# Fitting a helical minibinder to the strands of a WYL domain

Exposed β-strands pose a mixed chemical problem. Their hydrophobic side chains need covering, while nearby charges and free backbone groups need new partners if water is displaced. The site considered here, on a WYL domain-containing protein from Paenibacillus, brings all of these together across its strands and an adjoining loop.

Target sequence: MEAWMQKYKGSMVELIYSDGAERFTKRVVRILSVHGSYVLAYCTERRAVRSFALGGILAYQPLRGRGA

Starting minibinder, 91 residues: SISFREVLKVIKKVLEKFGLNEGKFNFLSKVVELRDSELKDEEKIRRLISLFKEYLNSNKEEMKEKGVDYEKIKEFIRENSPELYELFEED

At the start, binder helix 2 lays F25, L28, V31 and V32 across a surface that includes target I16, F24, L58 and A59, with helix 1 alongside. Each mutant is made from the current lead and compared with it. All structures and changes in binding are computational predictions, and none has been confirmed by measurement.

## Mutant 1: K9W, F25M, L28A

The predicted verdict on K9W, F25M and L28A is detrimental. In the current lead, binder F25 lies against target E14, L15, I16, A59, Y60 and Q61, while binder L28 covers target I16 and L58. Binder K9 has no consistent partner.

The mutant cannot be placed reliably on the target. Replacing a flat ring with a flexible chain and cutting leucine to a methyl plausibly weakens the packing, though their effects cannot be separated.

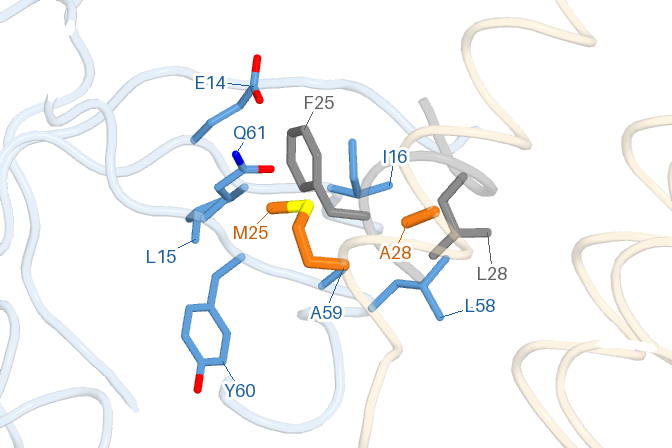
F25M and L28A, with old side chains in gray, new ones in orange, and target residues, including I16, L58 and Y60, in blue. Dashes in these pictures mark polar contacts in a single prediction; the description keeps to bonds found in a majority of the models.

## Mutant 2: R5K, L28V

I'd call R5K with L28V a predicted loser for binding. Beforehand, binder R5 rests against target E22, and binder L28 against target I16 and L58. Afterwards, the binding geometry is uncertain. Both substitutions keep their chemical class while shortening the side chain, so lost reach is a possible cause, but neither can be blamed individually.

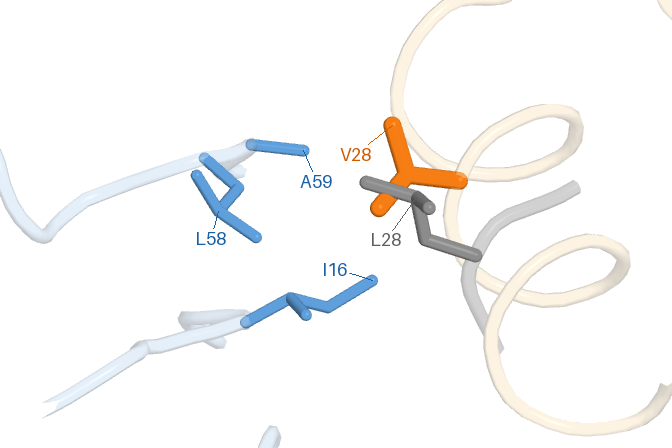
L28V beside target I16, L58 and A59.

## Mutant 3: K12D, F25R, L28A

With K12D, F25R and L28A, the binder is expected to grip the target worse. No dependable complex emerges, leaving only the old contacts as a guide. Aspartate lacks the long carbon stem that binder K12 offers target L58, arginine puts a charge where the ring covered target I16 and A59, and alanine removes more nonpolar surface. The starting design remains the current lead.

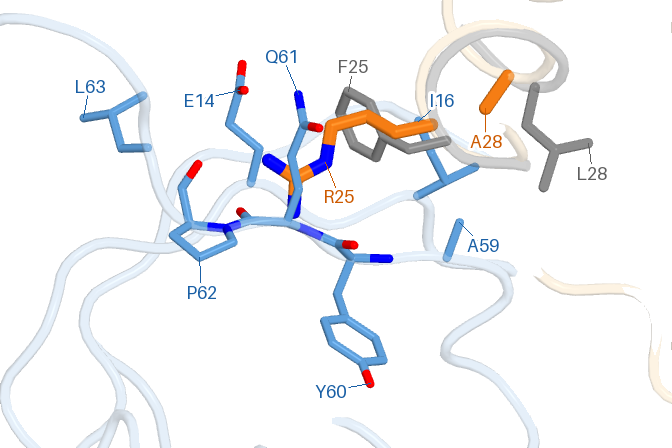
F25R and L28A laid onto the earlier design's pose, near target E14, I16, A59, Y60 and Q61.

## Mutant 4: E16Q, V32I, D36E

Following E16Q, V32I and D36E, the modelled complex shows improved binding. Binder V32 meets only target F24, whereas I32 also reaches target I16, T25 and K26. Binder position 16 grazes target L58 both before and after, and position 36 has no regular contact in either form.

Isoleucine keeps valine's branching and adds a carbon, which may fill spare room over the strands, although this mutant does not isolate that effect. All three substitutions are carried forward.

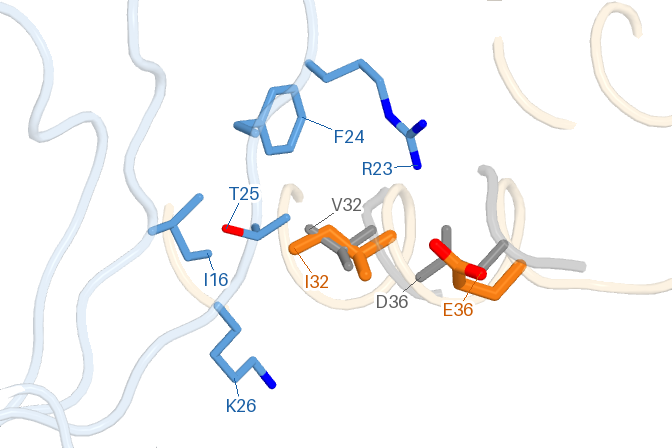
V32I and D36E with target I16, R23, F24, T25 and K26.

## Mutant 5: E22V, K24R

For E22V with K24R, the computed verdict is beneficial. Binder position 22 sits in a loop and engages the target as neither residue. On helix 2, R24 retains the hydrogen bond that K24 made to the backbone of target L58, but loses the packing against target A59.

Arginine is a versatile donor for backbone carbonyls, yet no new contact accounts for the gain. Both substitutions join the current lead.

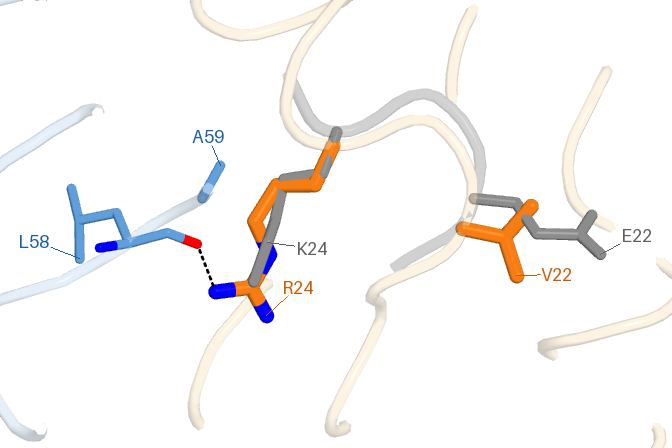
K24R and E22V, shown with target L58 and A59.

## Mutant 6: L8I, K9P, L28V

I'd call L8I, K9P and L28V together neutral for predicted binding. On helix 1, I8 keeps target F24 and P9 keeps target A21, and both add target E22. Binder K12 also picks up target S18. Meanwhile, the shorter V28 holds target I16 and F24 but lets go of L58.

The added contacts may offset that loss and the strain proline usually brings to a helix. The current lead is unchanged.

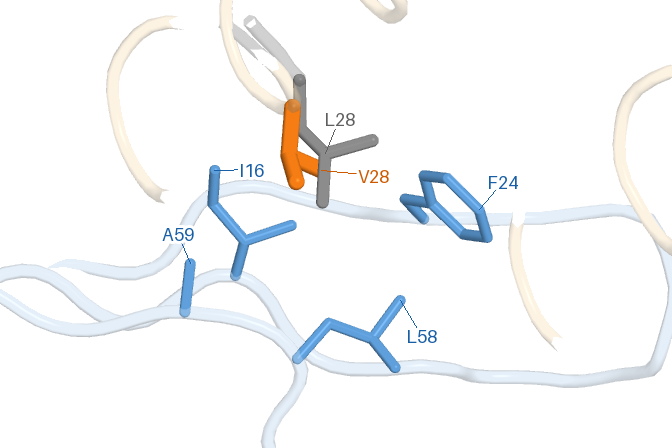
L28V among target I16, F24, L58 and A59.

## Mutant 7: V31G, R35E

With V31G and R35E, the predicted grip is much worse. In the current lead, binder V31 only brushes target F24, while binder R35 hydrogen-bonds to that residue's backbone.

The mutant has no trustworthy placement. A glutamate side chain cannot donate the bond that arginine does, and glycine tends to loosen a helix, so either could unsettle this part of helix 2.

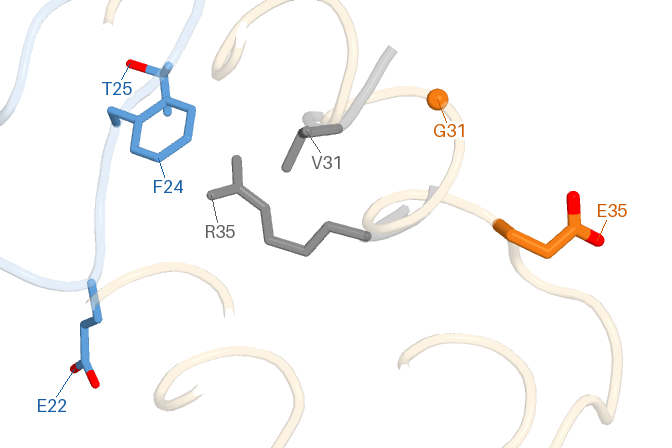
R35E and V31G superimposed on the earlier design's pose, with target E22, F24 and T25.

## Mutant 8: R5Y, F25Y, R35H

Following R5Y, F25Y and R35H, the complex shows severely impaired binding in the prediction. Binder Y5 still touches target E22 but cannot form arginine's salt bridge. Binder Y25 keeps most of the ring's neighbours, losing target K26, and binder H35 leans on target F24 without bonding to its backbone.

Elsewhere, binder L28 slips off target F24, while binder K12 gains a hydrogen bond to the backbone of target G55. That gain apparently falls well short of the combined losses.

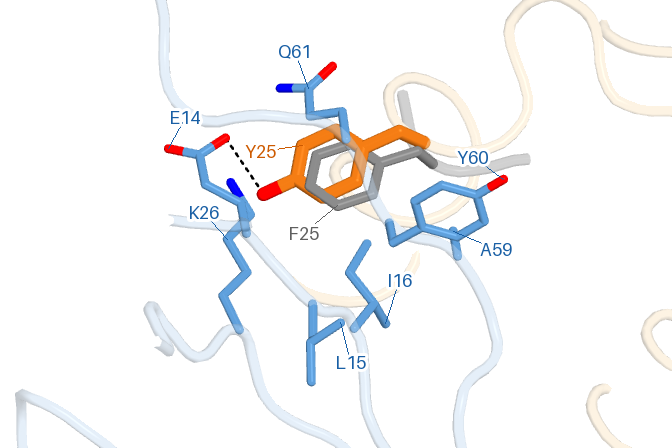
F25Y with target residues including E14, I16, K26 and Y60.

## Mutant 9: R5K, L8K, I32Q

The R5K, L8K and I32Q mutant is predicted to be strongly detrimental. In the current lead, binder R5 pairs with target E22, binder L8 touches target F24, and binder I32 covers target I16, F24 and T25.

Where the mutant would sit is unclear. Lysine at 8 and glutamine at 32 would place polar groups around the ring of target F24, where shedding their water is probably costly.

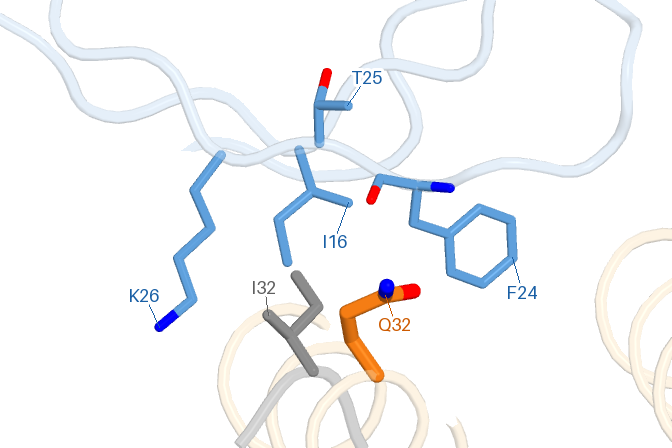
I32Q near target I16, F24, T25 and K26.

## Mutant 10: R5W, R24K, L28E

I'd call R5W, R24K and L28E a heavy loser for computed binding. No convincing arrangement is found. Tryptophan cannot keep the salt bridge to target E22, and R24K reverses an earlier substitution beside the backbone of target L58. L28E would push a carboxylate among target I16, F24 and L58, which looks like the sharpest mismatch, though it is not tested alone.

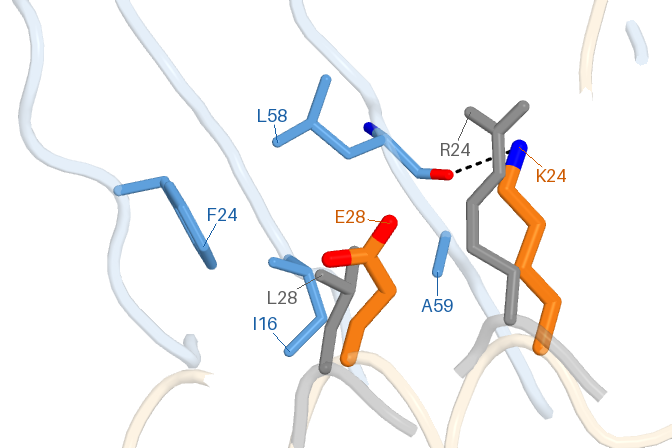
L28E and R24K with target I16, F24, L58 and A59.

## Mutant 11: V68I

With V68I, the binder is predicted to grip the target better. This binder loop position makes no sustained contact with the target as either valine or isoleucine. The gain belongs to this lone substitution, but the interface does not explain it, and better packing within the binder is only a guess. V68I is carried forward.

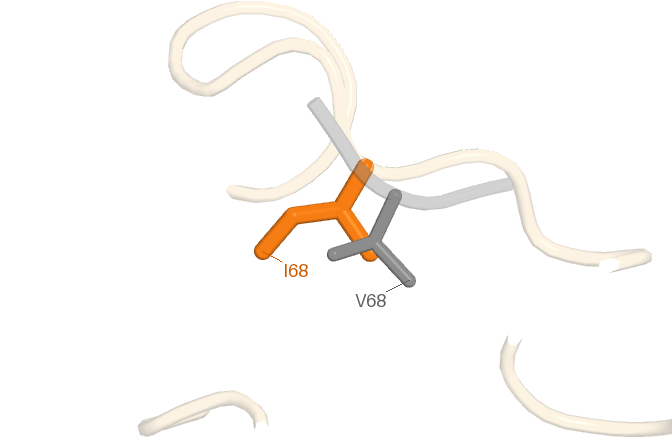
V68I, with no target residue near enough to draw.

## Mutant 12: K12Y, F25V, R35K

Following K12Y, F25V and R35K, modelled binding is greatly impaired. Binder position 12 exchanges a hydrogen bond with target S18 for packing against target L58. The small V25 no longer reaches target E14 or K26.

Binder K35 avoids the close approach that R35 made to the positive target R23, but its backbone hydrogen bond shifts from target F24 to E22. Reduced coverage and a displaced bond could both contribute.

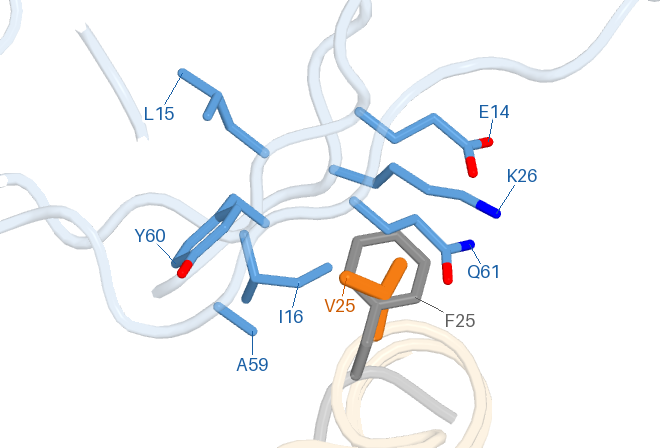
F25V with target residues including E14, I16, K26, A59 and Y60.

## Mutant 13: K9L, K12E, L28F

The computed verdict on K9L, K12E and L28F is detrimental. Binder L9 only skims target E22, against which lysine had rested. Binder E12 lies on target L58, and the hydrogen bond to target S18 disappears. Binder F28 meets the same target residues as leucine, I16, F24 and L58, so its bulk brings no new partner to offset the apparent losses on helix 1.

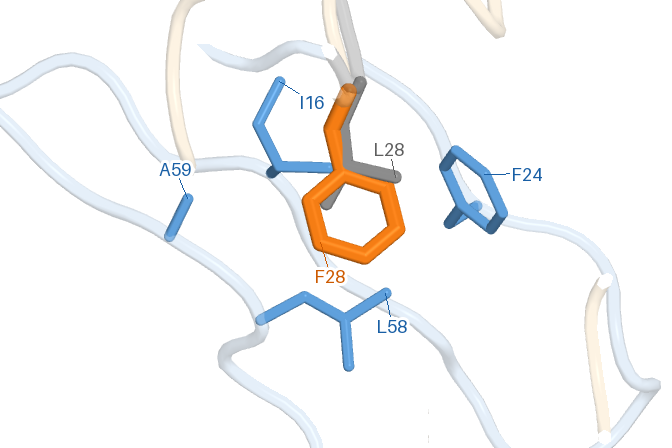
L28F beside target I16, F24, L58 and A59.

## Mutant 14: L8V, K9I, E36Y

I'd expect L8V, K9I and E36Y to be a losing combination for binding. Binder V8 still meets target F24, but binder I9 loses target E22. Position 36 remains at the fringe of target R23.

Binder R35, although unchanged, also loses its hydrogen bond to the backbone of target F24. The cost may therefore lie partly outside the substituted positions, which is a reason to inspect the whole interface.

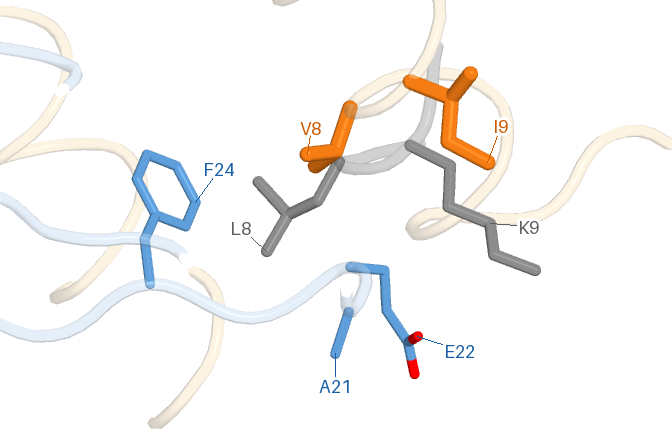
L8V and K9I with target A21, E22 and F24.

## Mutant 15: L34I, R35Q, E61K

With L34I, R35Q and E61K, the modelled binder grips the target better. Binder Q35 preserves the hydrogen bond to the backbone of target F24 and settles against target R23, where arginine had brought like charges together. Binder positions 34 and 61 have no lasting target contact before or after.

Glutamine is a neutral donor, so relief of repulsion is a reasonable inference, though indirect help from the other two is possible. All three enter the current lead.

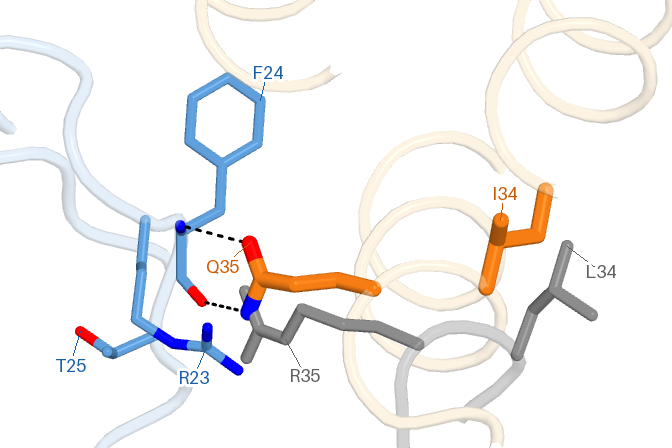
R35Q and L34I with target R23, F24 and T25.

## Mutant 16: I11F, K12T, E36Q

Following I11F, K12T and E36Q, the complex is predicted to show impaired binding. In the current lead, binder E36 now forms a salt bridge with target R23, which neutral Q36 gives up.

On helix 1, F11 loses isoleucine's faint touch on target F24. Binder T12 merely grazes target F24 and L58, whereas lysine lay along target S18 and L58. Binder Q16 also loses a hydrogen bond to the backbone of target G55, so the damage may be spread over both helices.

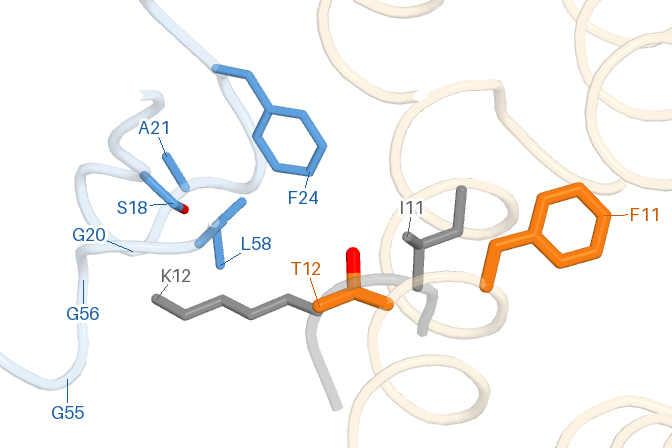
K12T and I11F with target residues including S18, F24, G55 and L58.

## Mutant 17: L8Q, K12E, E36Q

For L8Q, K12E and E36Q, the predicted verdict is detrimental. Binder Q8 stays on target F24, but offers the ring a polar amide. Binder E12 keeps target L58 and hydrogen-bonds to target S18, while binder R5 leaves target E22.

Q36 again gives up the salt bridge to target R23. The repetition suggests that this pair matters, although other substitutions accompany it both times.

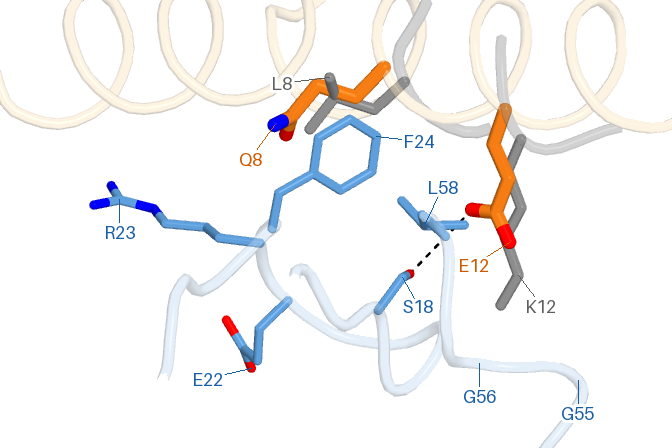
K12E and L8Q with target residues including S18, E22, F24 and L58.

## Mutant 18: S29D, E38G, D91Q

I'd call S29D, E38G and D91Q a predicted winner for binding. On helix 2, S29 hydrogen-bonds to target K26, whereas D29 nestles against that lysine and forms a salt bridge. Binder loop positions 38 and 91 have no persistent target partner in either form.

The new charge pair is the most direct explanation, though it is not isolated. All three substitutions are kept.

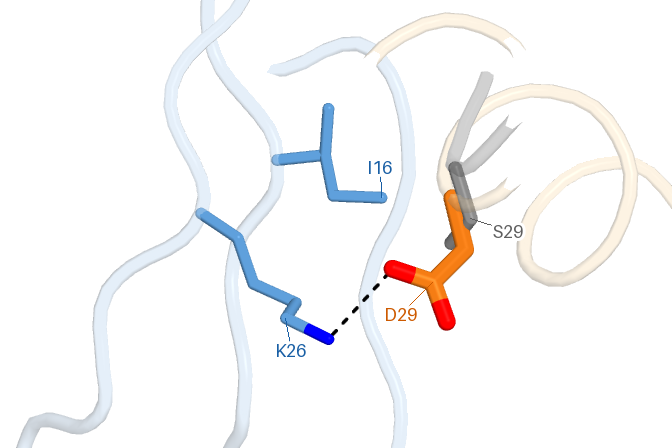
S29D beside target I16 and K26.

## The resulting design

Mutant 18 is the best design overall, with far better predicted binding than the start and a confidently modelled interface. It carries E16Q, E22V, K24R, S29D, V32I, L34I, R35Q, D36E, E38G, E61K, V68I and D91Q.

Final sequence: SISFREVLKVIKKVLQKFGLNVGRFNFLDKVIEIQESGLKDEEKIRRLISLFKEYLNSNKKEMKEKGIDYEKIKEFIRENSPELYELFEEQ

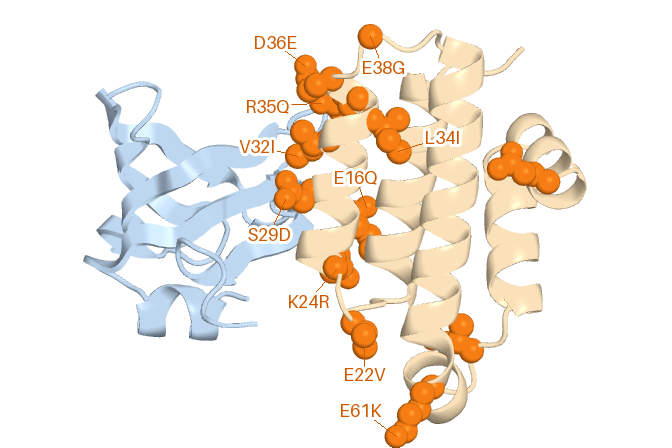
The whole final complex, with the target pale blue, the binder pale orange, and side chains that differ from the start as orange spheres.

## What this target wants from a binder

The predictions favor a hydrophobic centre. Binder F25 spreads over target I16, A59, Y60 and their neighbours, binder L28 spans target I16, F24 and L58, and binder L8, V31 and I32 gather around target F24.

Around that centre, they favor hydrogen bonds to the target backbone, from binder Q16, R24 and Q35 to target G55, L58 and F24 respectively. They also favor acids facing the target's bases, with binder D29 at target K26 and binder E36 at target R23. On helix 1, the long side chains of R5 and K9 reach target E22, and binder K12 reaches target S18 and L58.

The predictions discourage polar residues at binder positions 8 and 32, alanine or glutamate at 28, replacing F25 or R5, and losing the bond from position 35 to the backbone of target F24. Because nearly all substitutions come in groups, these preferences are inferences, and some gains have no visible cause at the interface.